Scientist: The target is the tRNA methyltransferase TrmO: MELKEIGKINVEGEEMFLQINKEYIRGIQGLGDFSHIDVLWWFDKCDNNESRRVIEVKKPYKKAPERLGIFSTRSPERPNPIALSITEITHIDYDNGRIYITYIDAMNNSSIVDIKPYTPSIERVEKPNVPKWCSHWPVSYEKAGDFDWENEFLF

Our starting design is a 74-residue minibinder: GAVREYLALSLIMLLLMRYLRKAREAAETMSPEEAEEARRELREEARARIEELAEKYLSESSLENLAPVRRRIQ

Backbone model:
Amino acid sequence: MELKEIGKINVEGEEMFLQINKEYIRGIQGLGDFSHIDVLWWFDKCDNNESRRVIEVKKPYKKAPERLGIFSTRSPERPNPIALSITEITHIDYDNGRIYITYIDAMNNSSIVDIKPYTPSIERVEKPNVPKWCSHWPVSYEKAGDFDWENEFLF
Amino acid sequence: GAVREYLALSLIMLLLMRYLRKAREAAETMSPEEAEEARRELREEARARIEELAEKYLSESSLENLAPVRRRIQ
């Protein structure tokens, strides 16, 4: 199985944009009519043998079990250090293959693995069940900033 | 470490999104003068928390991520 880098996340001055590689620029046609996109990107600082061997973690959250499997977390230390972020498009420069965005929690020059449009039909689950140890977390992206995450994470 | 640094970038994003949401709500529900005063208070709160997270967790190479954030909370 092989991944192709489709672009890089750029922080340039006061702007953020996704620079799409020339061979993939045609793939962004029609994307600008969506307000939000999913960006799959690479945790470069965790792309090493030690970090990629992590499959289990000790109590990563305040109410979590003493041990938790890595796939029950969003930790960057994992077998494939793929991040998933939702961001909002501000505009697209189609000629240069630049998707300008509001903000993404990625470091400058992070490799982009893939981009998907955010669509409620496949991504918004109205009544999800979650374990009791995270049932107190905010229920939506829009409300996530109201929660004291620094005190939730124990790592 | 790298894990904490990535977490800090995510927390900064969430604080920015909260500021933008609350600033928009103030603009929609208050007079222009009241909304601007509320926005100033929201900005100060968000900036203080974001700068604290940045000082505590971000490496020098990640500090460039703050320029877009600072612009949006001005």

How does it sit?

Colleague: Every structure and binding outcome here is a computer prediction, with nothing measured. The binder's first helix runs along the target, setting Y6 against target W41 and F43, and M13 against target Y103, I104 and D105. Its second helix reaches target E150, and its third lies over target V11, E14 and Y103.

Scientist: Take M to Q at position 13, S to E at 61 and A to P at 67. Does this step gain or lose affinity?

Colleague: It loses a lot of predicted affinity. Q13 trades contact with target I104 for a hydrogen bond to the I86 backbone, while E61 finds no partner. P67 shifts off target E14 and may distort the third helix, but no single replacement can be blamed.

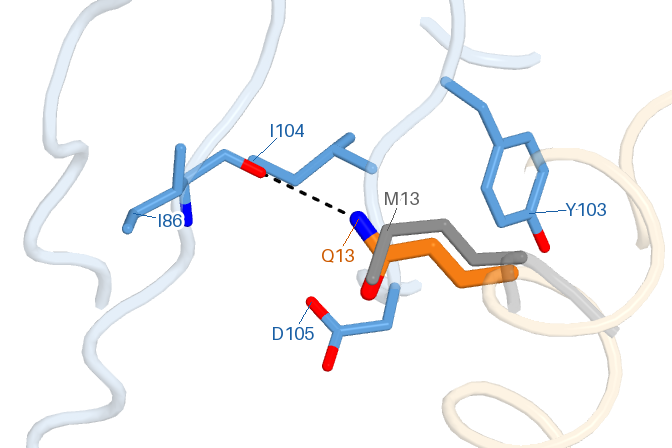
M to Q at position 13 near target I86, Y103, I104 and D105, with old side chains gray, new ones orange and target residues blue. Throughout, dashed lines are the polar contacts of just the one model drawn; some don't hold up in repeat predictions, and the text doesn't count them.

Scientist: How's binding affected by L to P at position 9, K to R at 56 and P to L at 68?

Colleague: Very negatively, in the prediction. No reliable arrangement emerges. L9 lay against target D105 and M107, and helix-breaking proline there is a plausible cause.

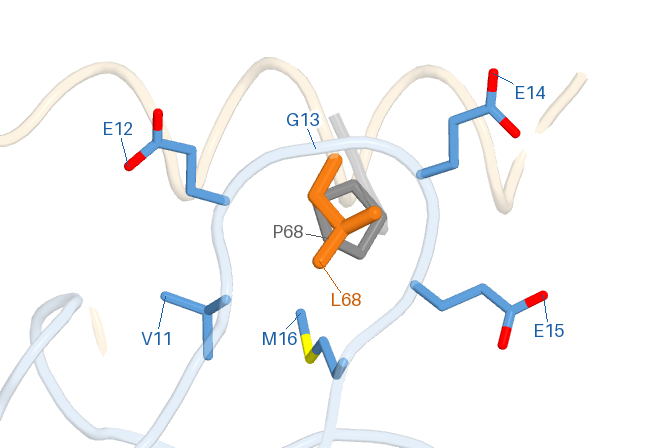
P to L at position 68, with target V11 through M16.

Scientist: Do R to E at position 4 and P to V at 68 impair binding?

Colleague: No, predicted binding is left intact, and the start remains the running best. E4 still touches target F155, and V68 covers target V11, E14 and M16 as proline did, suggesting some tolerance at both sites.

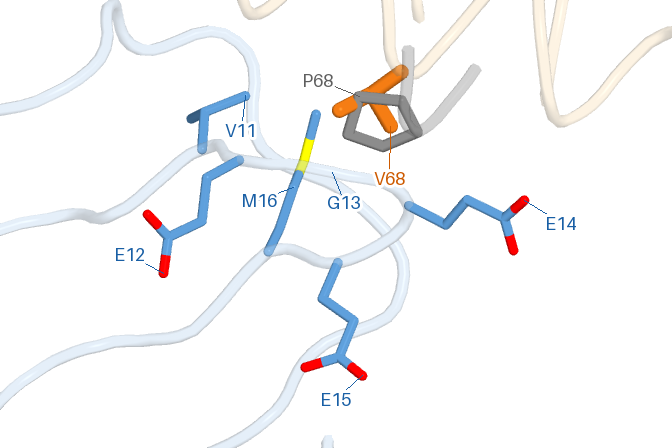
P to V at position 68, with target V11 through M16.

Scientist: Do M to Q at position 13, M to I at 17 and V to A at 69 reduce binding?

Colleague: No, they increase predicted binding, and all carry forward as the running best. Q13 hydrogen-bonds to the backbone of target I86 and Y103, which methionine's side chain cannot do. I17 settles against target Y141 and E142, where methionine made little contact, and A69 still meets target Y103. Q13 also appeared in a losing step, so its company evidently matters.

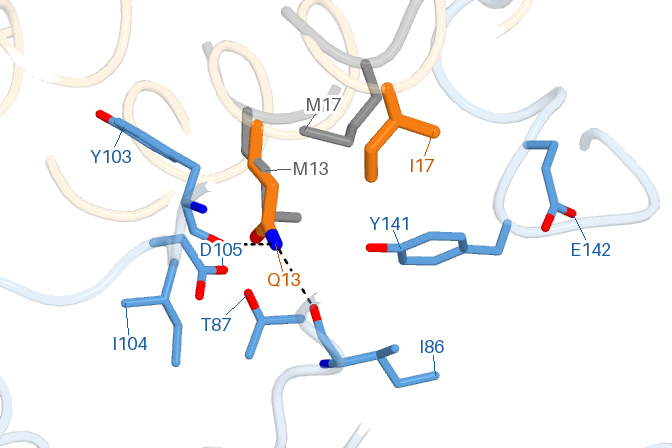
M to Q at position 13 and M to I at 17, with target I86, Y103 and Y141.

Scientist: Is affinity gained or lost with S to K at position 59 and A to D at 69?

Colleague: Much is lost, by prediction. K59 has no lasting partner, and D69 gives up alanine's contact with target Y103. A carboxylate probably suits that aromatic surface poorly.

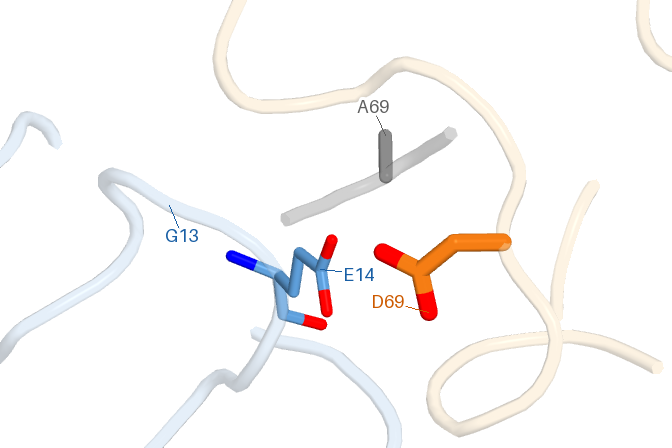
A to D at position 69 near target G13 and E14, with the old binder overlaid on the new pose.

Scientist: How does binding respond to L to V at position 9 and L to Y at 15?

Colleague: It is predicted to fall sharply. V9 moves from target D105 to A106 and M107, Y15 stays unengaged, and binder Q13 loses its bond to target I86. Valine's shorter reach may unsettle the helix's fit.

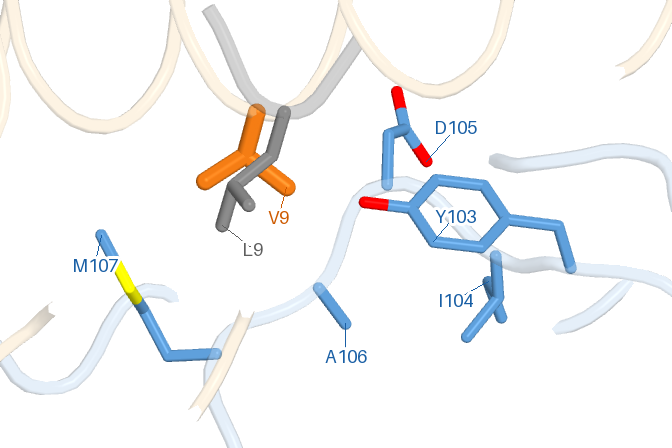
L to V at position 9, with target Y103 through M107.

Scientist: Do L to F at position 16 and A to Y at 67 impair binding?

Colleague: Yes, modelled binding is badly impaired. F16 keeps target Y103 and adds T102, while Y67 leaves target E14 for G13. The rings may be too bulky, since binder contacts with target M107 and N108 also disappear.

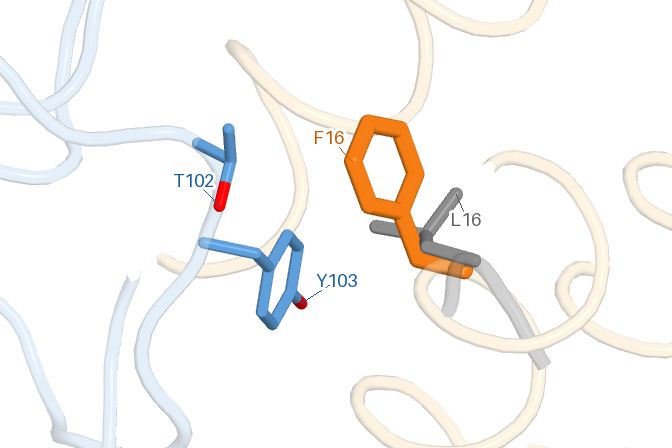
L to F at position 16, with target T102 and Y103.

Scientist: Do E to M at position 5 and A to E at 69 reduce binding?

Colleague: Yes, the predicted reduction is large. M5 still touches target K45 but cannot form glutamate's salt bridge. E69 keeps target Y103 and adds M16, placing a charge against largely nonpolar groups. Either could be costly.

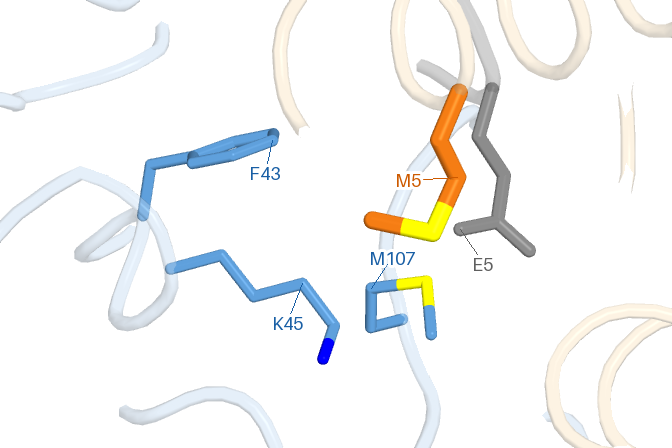
E to M at position 5, with target F43, K45 and M107.

Scientist: Does affinity rise or fall with R to Y at position 4 and L to M at 11?

Colleague: Neither, predicted affinity is conserved, and the running best stays. Both new side chains keep their old target neighbours and reach F153 too, so extra contact alone need not help.

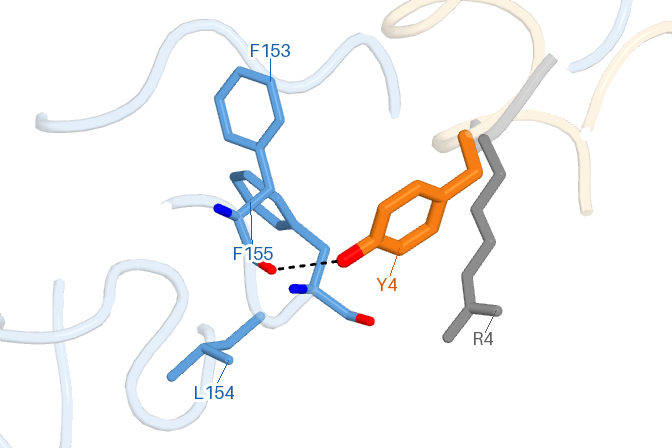
R to Y at position 4, with target F153, L154 and F155.

Scientist: How's binding affected by Q to R at position 13 and R to Q at 72?

Colleague: Very negatively, as modelled. R13 keeps the backbone bond to target I86 but loses the one to Y103, whereas Q72 still bonds to target T102. Arginine may be too long for the site glutamine occupied.

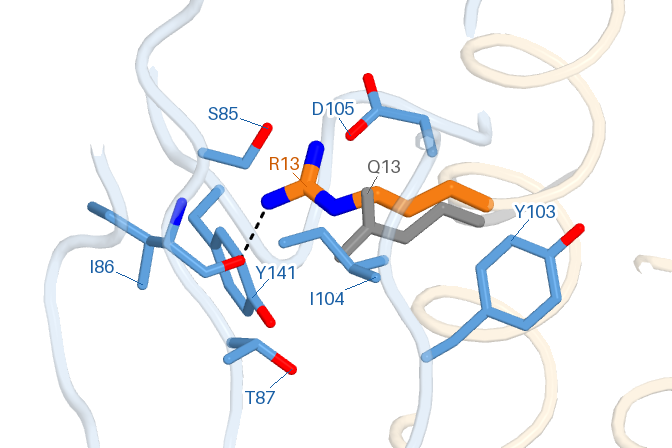
Q to R at position 13, with target I86, Y103, I104 and D105.

Scientist: Do L to F at position 53 and Y to K at 57 impair binding?

Colleague: Yes, severely in the prediction. F53 moves up against target E150, but tyrosine's hydrogen bond to that residue is gone. K57 forms no lasting replacement contact, despite its complementary charge.

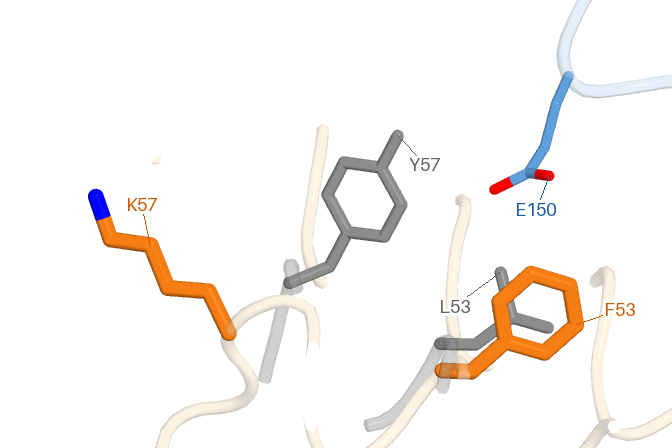
Y to K at position 57 and L to F at 53, with target E150.

Scientist: Do K to F at position 22, K to A at 56 and A to W at 67 reduce binding?

Colleague: Yes, predicted binding drops steeply. F22, like lysine, only grazes target D146, and A56 forfeits the salt bridge to target E150. W67 spreads over target G13 and E14, perhaps displacing the third helix, as binder P68 loses target V11.

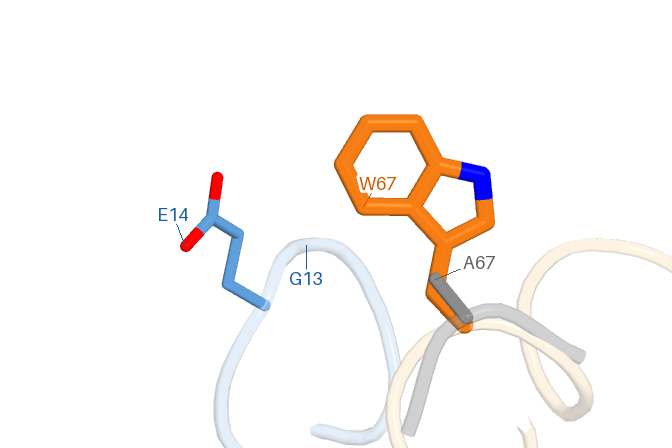
A to W at position 67, with target G13 and E14.

Scientist: Do we gain or lose affinity with L to G at position 14 and R to Q at 72?

Colleague: We lose predicted affinity. Q72 stays beside target T102 without its hydrogen bond. Glycine removes leucine's hydrophobic contact with target A144 and W149 and tends to loosen helices, making it the likelier cause.

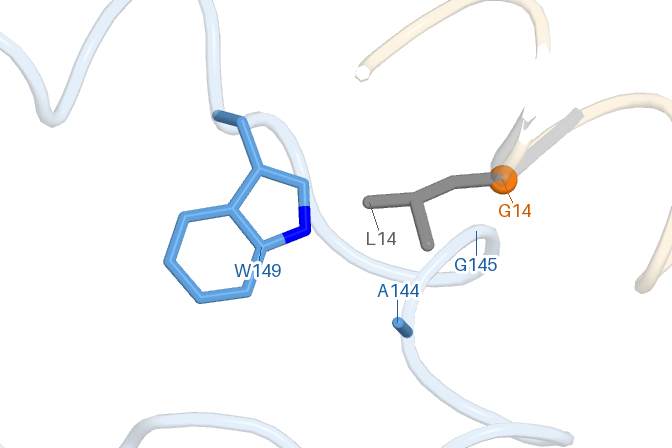
L to G at position 14, with target A144, G145 and W149.

Scientist: What happens to binding with Y to R at position 6, S to D at 10 and I to M at 12?

Colleague: It is predicted to suffer greatly, with no dependable docking. Y6 nestled among target W41, F43 and P76, S10 bonded to target D105, and I12 touched target Y103. Losing the ring and putting an acid beside D105 could both hurt.

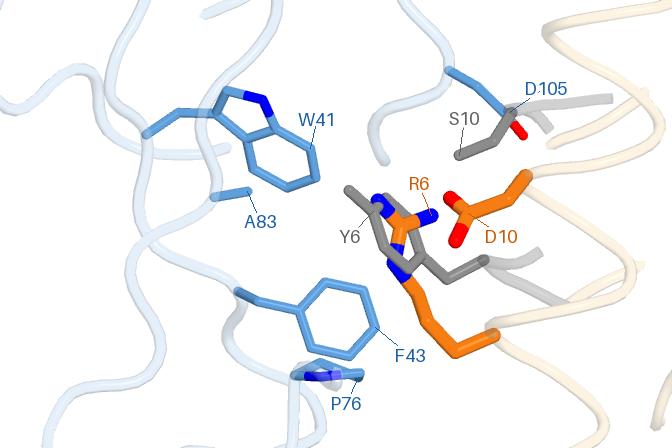
Y to R at position 6 and S to D at 10, with target W41, F43 and D105.

Scientist: Do S to Y at position 10, L to Y at 16 and A to L at 69 impair binding?

Colleague: Yes, predicted binding is impaired. Y16 and L69 retain target Y103, but Y10 meets target F153 instead of bonding to D105. Serine's small hydroxyl side chain may fit better there.

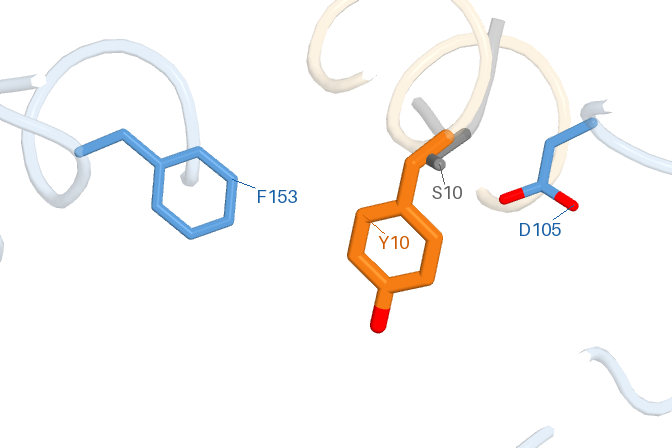
S to Y at position 10, with target D105 and F153.

Scientist: Do L to A at position 9, Q to I at 13 and K to E at 56 reduce binding?

Colleague: Yes, heavily, by prediction. A9 scarcely reaches target D105, and I13 cannot make glutamine's hydrogen bonds. E56 replaces the salt bridge to target E150 with a like charge, so all three may contribute.

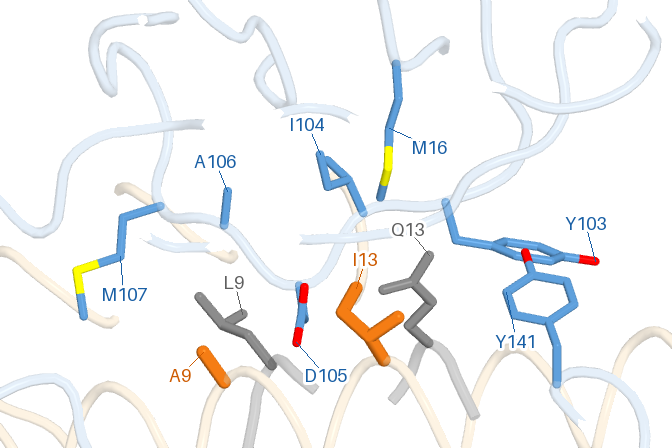
Q to I at position 13 and L to A at 9, with target Y103, I104 and D105.

Scientist: Is affinity gained or lost with L to I at position 16 and R to Q at 72?

Colleague: Predicted affinity is gained, and both enter the running best. I16 keeps target Y103, while Q72 touches target T102 without arginine's hydrogen bond. Binder L20 gains target T102 and R24 pairs with target E88, but losing variants show those contacts too, so they don't explain the improvement.

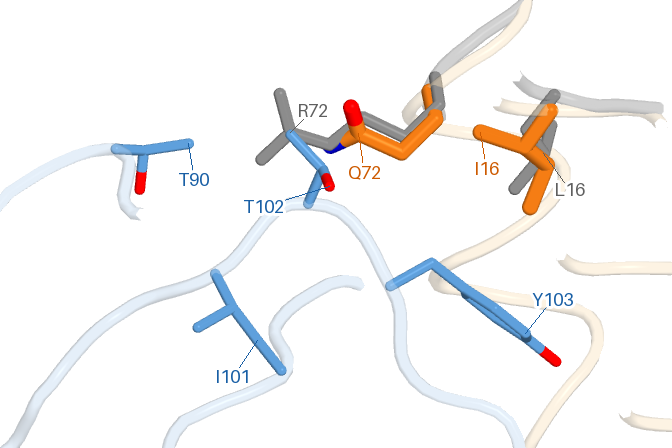
R to Q at position 72 and L to I at 16, with target T102 and Y103.

Scientist: Which design is best overall?

Colleague: That one, combining Q13, I16, I17, A69 and Q72. It is predicted to bind far better than the start, with a confidently modelled interface: GAVREYLALSLIQLLIIRYLRKAREAAETMSPEEAEEARRELREEARARIEELAEKYLSESSLENLAPARRQIQ

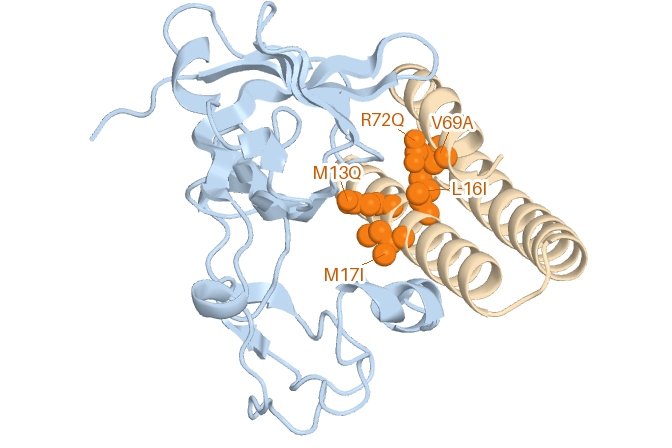
The final complex, with the target pale blue, the binder pale orange and the changed side chains as orange spheres.

Scientist: So what does this target want from a binder?

Colleague: The replacements came in groups, so individual preferences are inferences. Along the binder's first helix, the predictions favor aromatic Y6 against target W41 and F43, leucines at 9 and 14, and small, polar S10 beside target D105. They favor Q13 bonding to the target backbone, with isoleucines at 16 and 17 against target Y103 and Y141.

They also favor keeping binder E5 paired with target K45, and binder K56 and Y57 with target E150. Binder positions 4, 11 and 68 tolerate some change. They argue against proline or glycine within the first helix, large rings at binder positions 10, 16 and 67, and acids at 10, 56 and 69.